# Tuning a minibinder along the edge of an acyl-CoA thioesterase

The target is an acyl-CoA thioesterase from a Bdellovibrionales bacterium, and the starting design is an 85-residue minibinder.

Target sequence: MAQTYTEPYQVFLDDIDYWGVVSHHKWIAIFERLRTKAFAEPFKELLGAGFGLVVAGLTVSYKKPGIFNQKLTVEITPQSVGRASFEVKQVARDEKGEVLVEANVHLVYVDRAGRPVKVPDDARKRFLE

Starting design: SEQSKTFPDGSTLTVTFDPKEKKFKASLNGKERMVAEIELNGDIEFNAKFEQLGPDLFSANIAYKLVNASLPRYALILVRAIDDD

Folding the sequences together gives this model.
Amino acid sequence: MAQTYTEPYQVFLDDIDYWGVVSHHKWIAIFERLRTKAFAEPFKELLGAGFGLVVAGLTVSYKKPGIFNQKLTVEITPQSVGRASFEVKQVARDEKGEVLVEANVHLVYVDRAGRPVKVPDDARKRFLE
Amino acid sequence: SEQSKTFPDGSTLTVTFDPKEKKFKASLNGKERMVAEIELNGDIEFNAKFEQLGPDLFSANIAYKLVNASLPRYALILVRAIDDD
Repeated sequence: MAQTYTEPYQVFLDDIDYWGVVSHHKWIAIFERLRTKAFAEPFKELLGAGFGLVVAGLTVSYKKPGIFNQKLTVEITPQSVGRASFEVKQVARDEKGEVLVEANVHLVYVDRAGRPVKVPDDARKRFLE
Repeated sequence: SEQSKTFPDGSTLTVTFDPKEKKFKASLNGKERMVAEIELNGDIEFNAKFEQLGPDLFSANIAYKLVNASLPRYALILVRAIDDD
């Protein structure tokens, strides 16, 4: 079973819109940064030589607003792997464990030309284990 | 419940809410692409604003209201037309 990768995140002023809450697009950026960190070491051989991951699908559910200086936990959990793809779930929680935002992300492994390519067997096993 | 849009290039993005599974589902040109789970008790009304952000990139911005809630909730669905089979 793949494990959840978790980090603390503190809401900064540049995350906040003029209404006093975290902007919807900032959540997308916070989750993207978390994906980058979670994949950097385990999959660095996969992501070299012009190969990469592109977001082919994203859902975001905004359940509770984030506010300035709030201390959060941000999480990424592997869900499944397809022929050329990975699926992850990402969640932001407050200190009480209540969900603020959750996302499902469909990532496609691509070559330099942007074409989907098969996920190597060792990367597939590592993602699921 | 279902909303959809056909864009000038012929692409169609459809969002449905499945009350049995309690999920929003998005289909691009008839192929299911993304699923967003919500927790709810009963039916929902939702509005979707559809956009084509590029030749192969589409979005639906969803506003919905839970039956006993005073404020709407929001969801975003983004779909890229890419064959990963």

The binder lays its seventh strand alongside a target strand. Binder residues Y74, L76, L78 and R80 form backbone hydrogen bonds with target residues Y62, V60, L58 and A56, respectively. From the binder's fourth strand, M34 and A36 lean against the area around target T59, while binder I82 and D84 sit by target V108.

All structures and outcomes here come from computation, not from experiments. Each mutant is compared with its parent, the best design up to that point.

## 1. R80→K

Computed binding goes down with lysine at binder position 80. The backbone bond and the contact with target A56 survive, but arginine's hydrogen bond to the backbone of target V55 is lost. Both side chains are positive, so arginine's longer reach and hydrogen-bonding geometry probably make the difference.

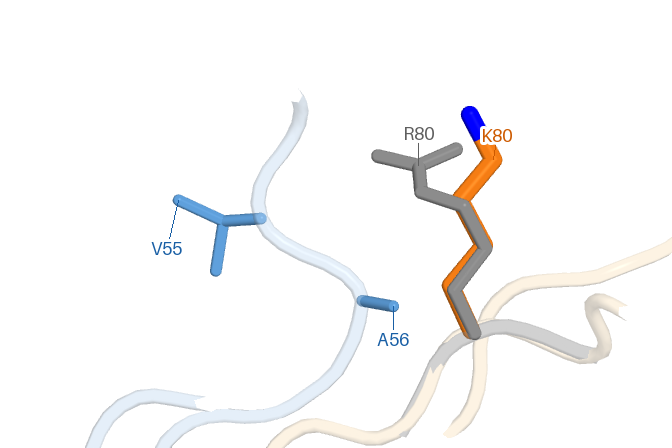
R80→K beside target V55 and A56, with the old side chain in gray, the new one in orange and target residues in blue. Throughout, dashed lines are the polar contacts of just the one model drawn; the text follows the consensus of the predictions, so the two can differ.

## 2. L76→T

Threonine at position 76 sends computed binding up. Leucine offered only its backbone bond to target V60. Threonine keeps that bond, rests against target Y62 and hydrogen-bonds to it, which suggests that a short polar side chain suits this spot. L76→T is carried forward.

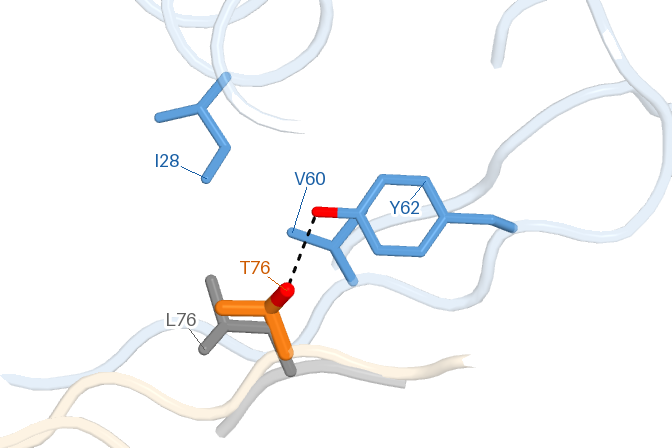
L76→T with target I28, V60 and Y62.

## 3. Y74→F

Swapping binder Y74 for phenylalanine leaves computed binding about level. The ring still lies against target H24, and the backbone still pairs with target Y62. The tyrosine hydroxyl appears to add little, and the parent keeps Y74.

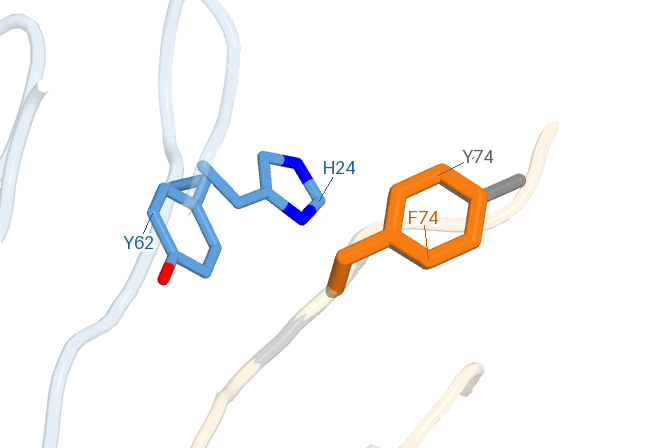
Y74→F with target H24 and Y62.

## 4. L78→F

With phenylalanine at position 78, in the paired strand, computed binding drops. The ring retains leucine's contacts with target L58 and also reaches target I28. Elsewhere, new backbone hydrogen bonds run from binder V35 to target T59 and N104, and from binder E37 to target S61.

However, binder T76 no longer nestles against target Y62. The bulky ring may shift the interface in a way that costs more than the new contacts return.

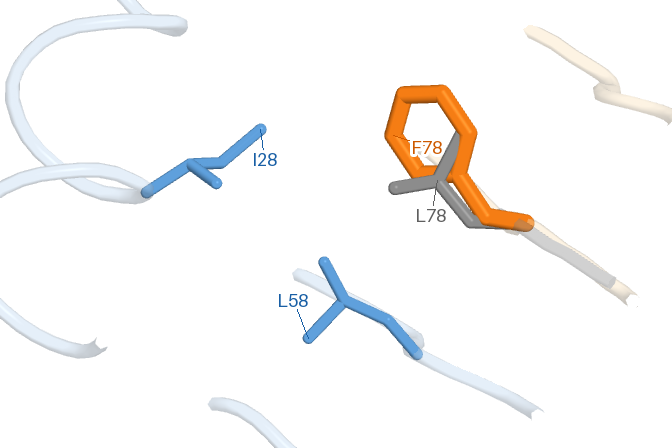
L78→F with target I28 and L58.

## 5. T76→A

Trimming binder T76 to alanine lowers computed binding. The backbone bond to target V60 remains, but the hydrogen bond and close fit with target Y62 disappear, supporting the idea that they are what makes threonine useful. Binder E37 also ends up near target E102, where the like charges may repel.

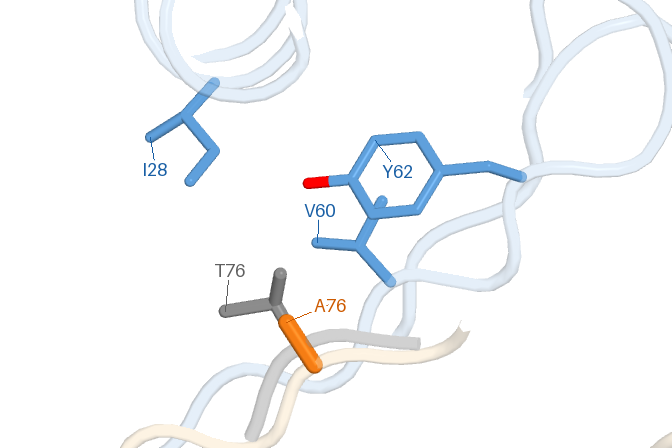
T76→A with target I28, V60 and Y62.

## 6. V79→Y

Computed binding falls when binder V79 becomes tyrosine. Either side chain at this strand position only grazes target A56. Meanwhile, binder R33 gains a hydrogen bond to the backbone of target A56 and a contact with target H106, and binder E37 approaches the similarly charged target E102. These mixed changes give no clear cause for the loss.

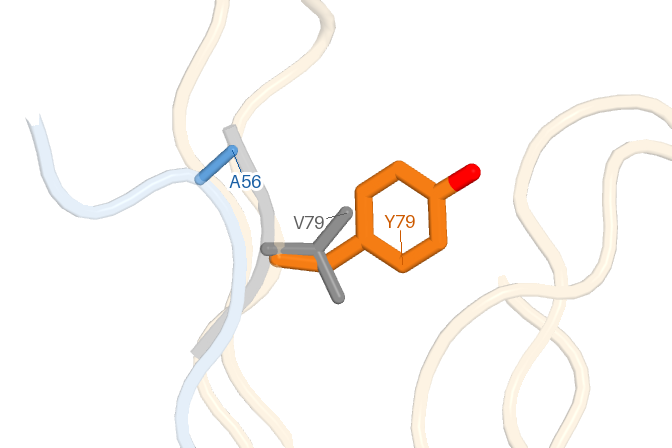
V79→Y with target A56.

## 7. L71→K

Lysine in place of binder L71 raises computed binding. This loop position has no lasting contact with the target before or after, so the contacts do not explain the gain. Lysine generally tolerates water better than leucine, though whether that matters here is a guess. The parent now carries L76→T + L71→K.

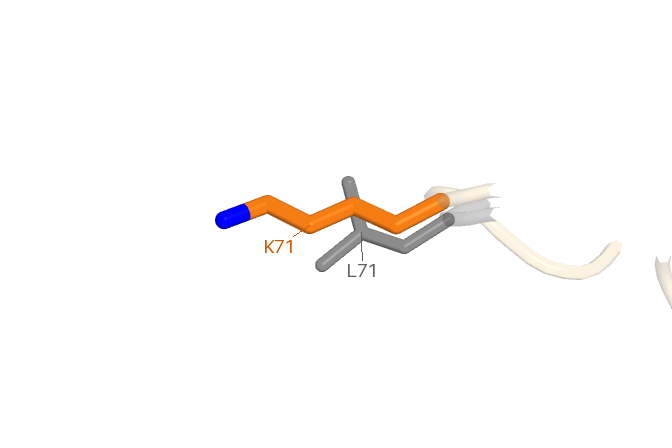
L71→K, with no target residue near enough to be drawn.

## 8. R80→I

Isoleucine at position 80 takes computed binding down sharply. In the parent, arginine lies against target V54 and A56 and hydrogen-bonds to the backbone of target V55. Isoleucine touches V55 and A56 and preserves the strand pairing, but loses the V54 contact and the bond to V55.

Lysine lacks that bond too. Isoleucine's larger penalty may reflect giving up length and positive charge as well.

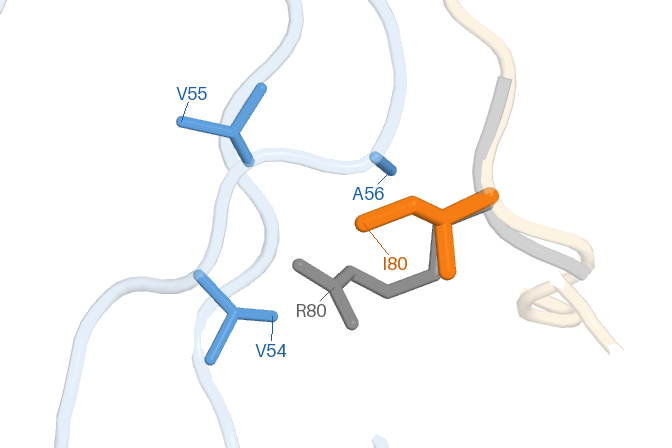
R80→I with target V54, V55 and A56.

## 9. L78→E

Computed binding is essentially unchanged with glutamate at position 78. Like leucine, it pairs with the backbone of target L58 and rests against that residue. Taken with the phenylalanine result, this suggests the site is more sensitive to bulk than to a negative charge. The parent retains L78.

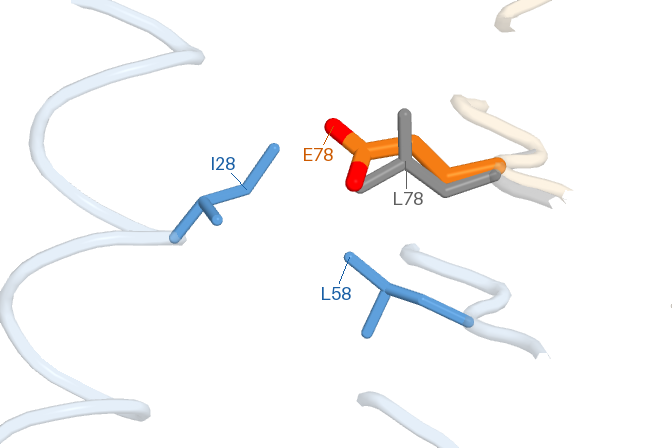
L78→E with target I28 and L58.

## 10. M34→Y

Replacing M34 on the binder's fourth strand with tyrosine brings computed binding down. Methionine lies across target G57, L58 and T59. Tyrosine keeps those contacts, adds target N104 and H106, and hydrogen-bonds to the backbone of target N104 and V105. The extra contacts do not account for a loss, but a rigid ring may fit less comfortably than a flexible chain.

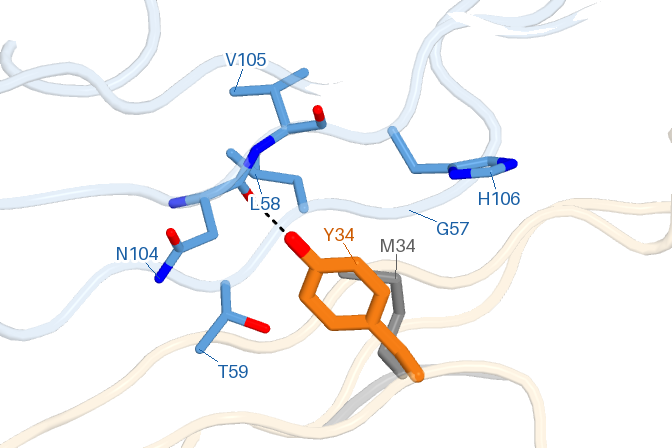
M34→Y with target G57, L58, T59, N104, V105 and H106.

## 11. Y74→L

When binder Y74 becomes leucine, computed binding declines. The contact with target H24 and the backbone bond to target Y62 both persist. Since phenylalanine is tolerated, a flat aromatic face may meet the histidine better than a branched side chain does.

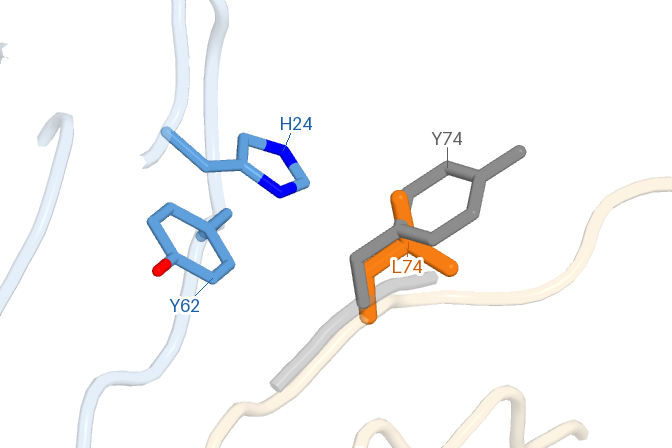
Y74→L with target H24 and Y62.

## 12. A36→L

Computed binding rises with leucine at position 36 of the fourth strand. Both the old and new residues touch target T59, and the larger leucine plausibly covers it more fully. A36→L joins L76→T and L71→K in the parent.

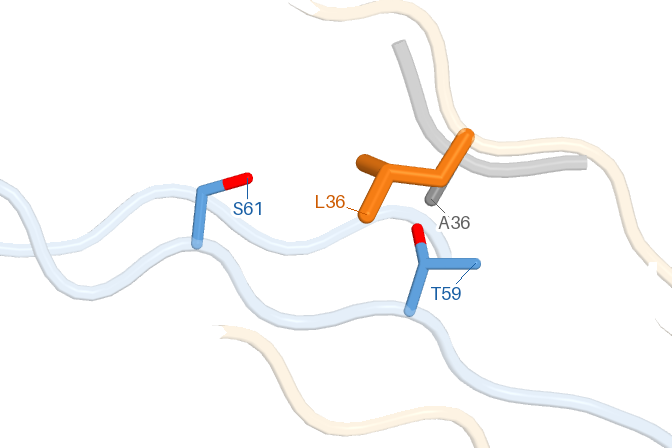
A36→L with target T59 and S61.

## 13. A75→E

Glutamate at position 75, in the paired strand, pushes computed binding down. Alanine only brushes target V60 and Y62, whereas glutamate meets target S61 and hydrogen-bonds to it. Binder R80 also settles against target V55. One possible explanation is that the new bond does not repay the cost of drawing a charged group partly out of water.

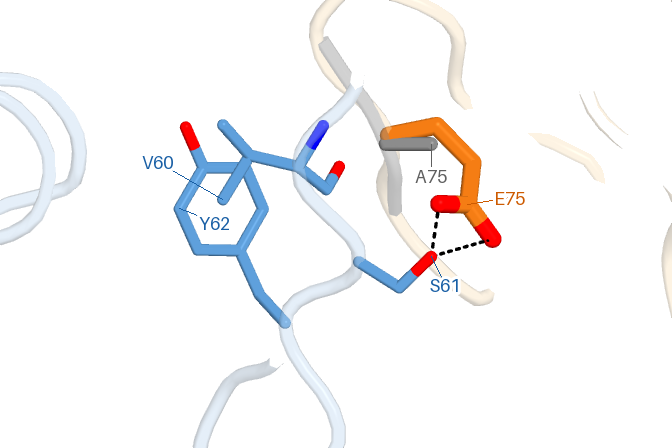
A75→E with target V60, S61 and Y62.

## 14. Y74→V

Shrinking binder Y74 to valine reduces computed binding. Valine still touches target H24 and Y62 and keeps the backbone bond to the latter. As with leucine, the partners stay the same while the ring is gone, which strengthens the case for an aromatic residue here.

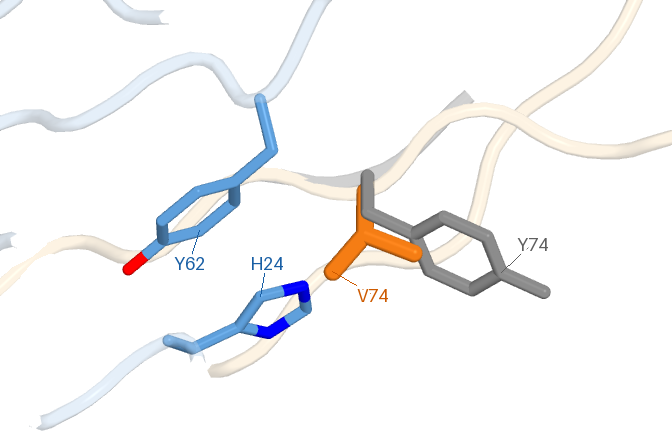
Y74→V with target H24 and Y62.

## 15. M34→F

Computed binding goes down when phenylalanine replaces binder M34. The ring keeps target G57 and H106 and picks up A56, but lets go of L58 and T59. Binder T76 also gains a contact with target V60. Both aromatic replacements fare worse despite different contacts, so methionine's slim, adaptable shape is a likely advantage.

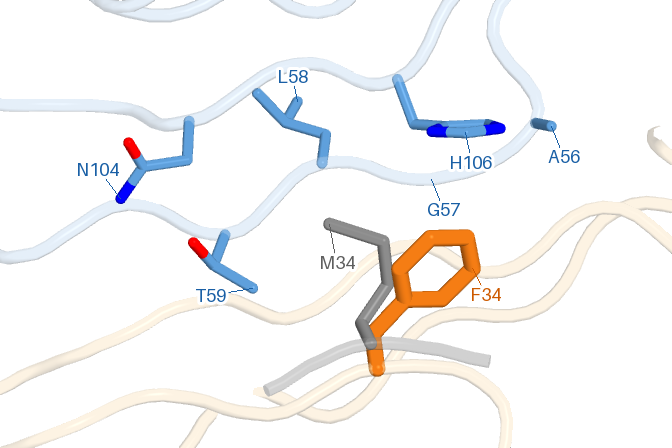
M34→F with target A56, G57, L58, T59, N104 and H106.

## 16. T76→Q

Changing binder T76 to glutamine moves computed binding down. Only the backbone bond to target V60 remains, with neither the hydrogen bond nor the snug fit to target Y62. Polarity alone seems insufficient, and threonine probably holds its hydroxyl at a more suitable distance.

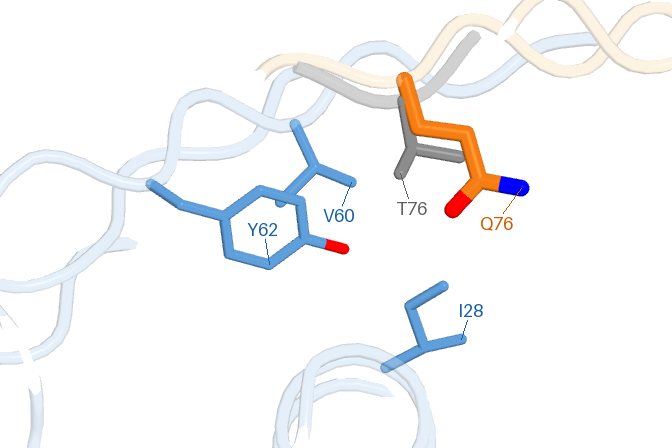
T76→Q with target I28, V60 and Y62.

## The resulting design

The best design is A36→L + L71→K + L76→T. Its computed binding is far above that of the starting design, and its interface is predicted with confidence. The model also shows binder E39 in a salt bridge with target K63, though close to the like charge of target E102.

Final sequence: SEQSKTFPDGSTLTVTFDPKEKKFKASLNGKERMVLEIELNGDIEFNAKFEQLGPDLFSANIAYKLVNASKPRYATILVRAIDDD

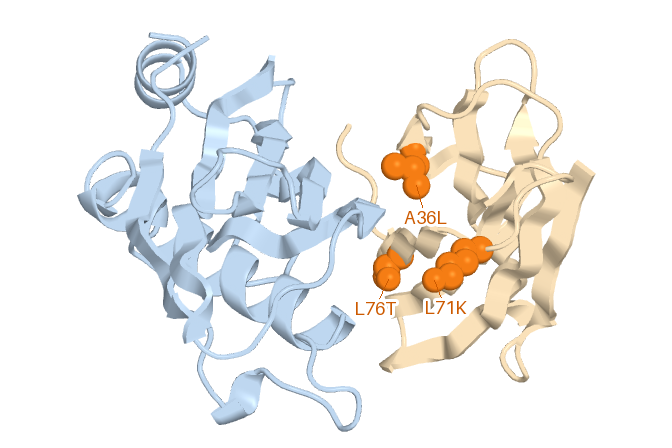
The whole final complex, with the target in pale blue, the binder in pale orange and the side chains changed by A36→L + L71→K + L76→T as orange spheres.

## What this target wants from a binder

The predictions favor a strand that pairs with the target's backbone from A56 to Y62, through binder positions 74, 76, 78 and 80. Position 74 prefers an aromatic ring beside target H24. Position 76 does best with threonine, which engages target Y62, and position 80 with arginine, which reaches the backbone of target V55. Position 78 accepts leucine or glutamate.

Around that strand, the models favor flexible methionine at binder position 34 and leucine over alanine at 36, both against target T59. Lysine is preferred to leucine at loop position 71, for reasons the contacts do not reveal. Binder I82 and D84 extend the interface toward target V108, but no alternatives were tried there.

The predictions argue against replacing binder R80, especially with isoleucine. They also disfavor aromatic rings at 34 and 78, tyrosine at 79, glutamate at 75, and leucine or valine at 74. Several of those mutations add contacts and still lower computed binding, so a side chain's fit appears to matter more than how many target residues it touches.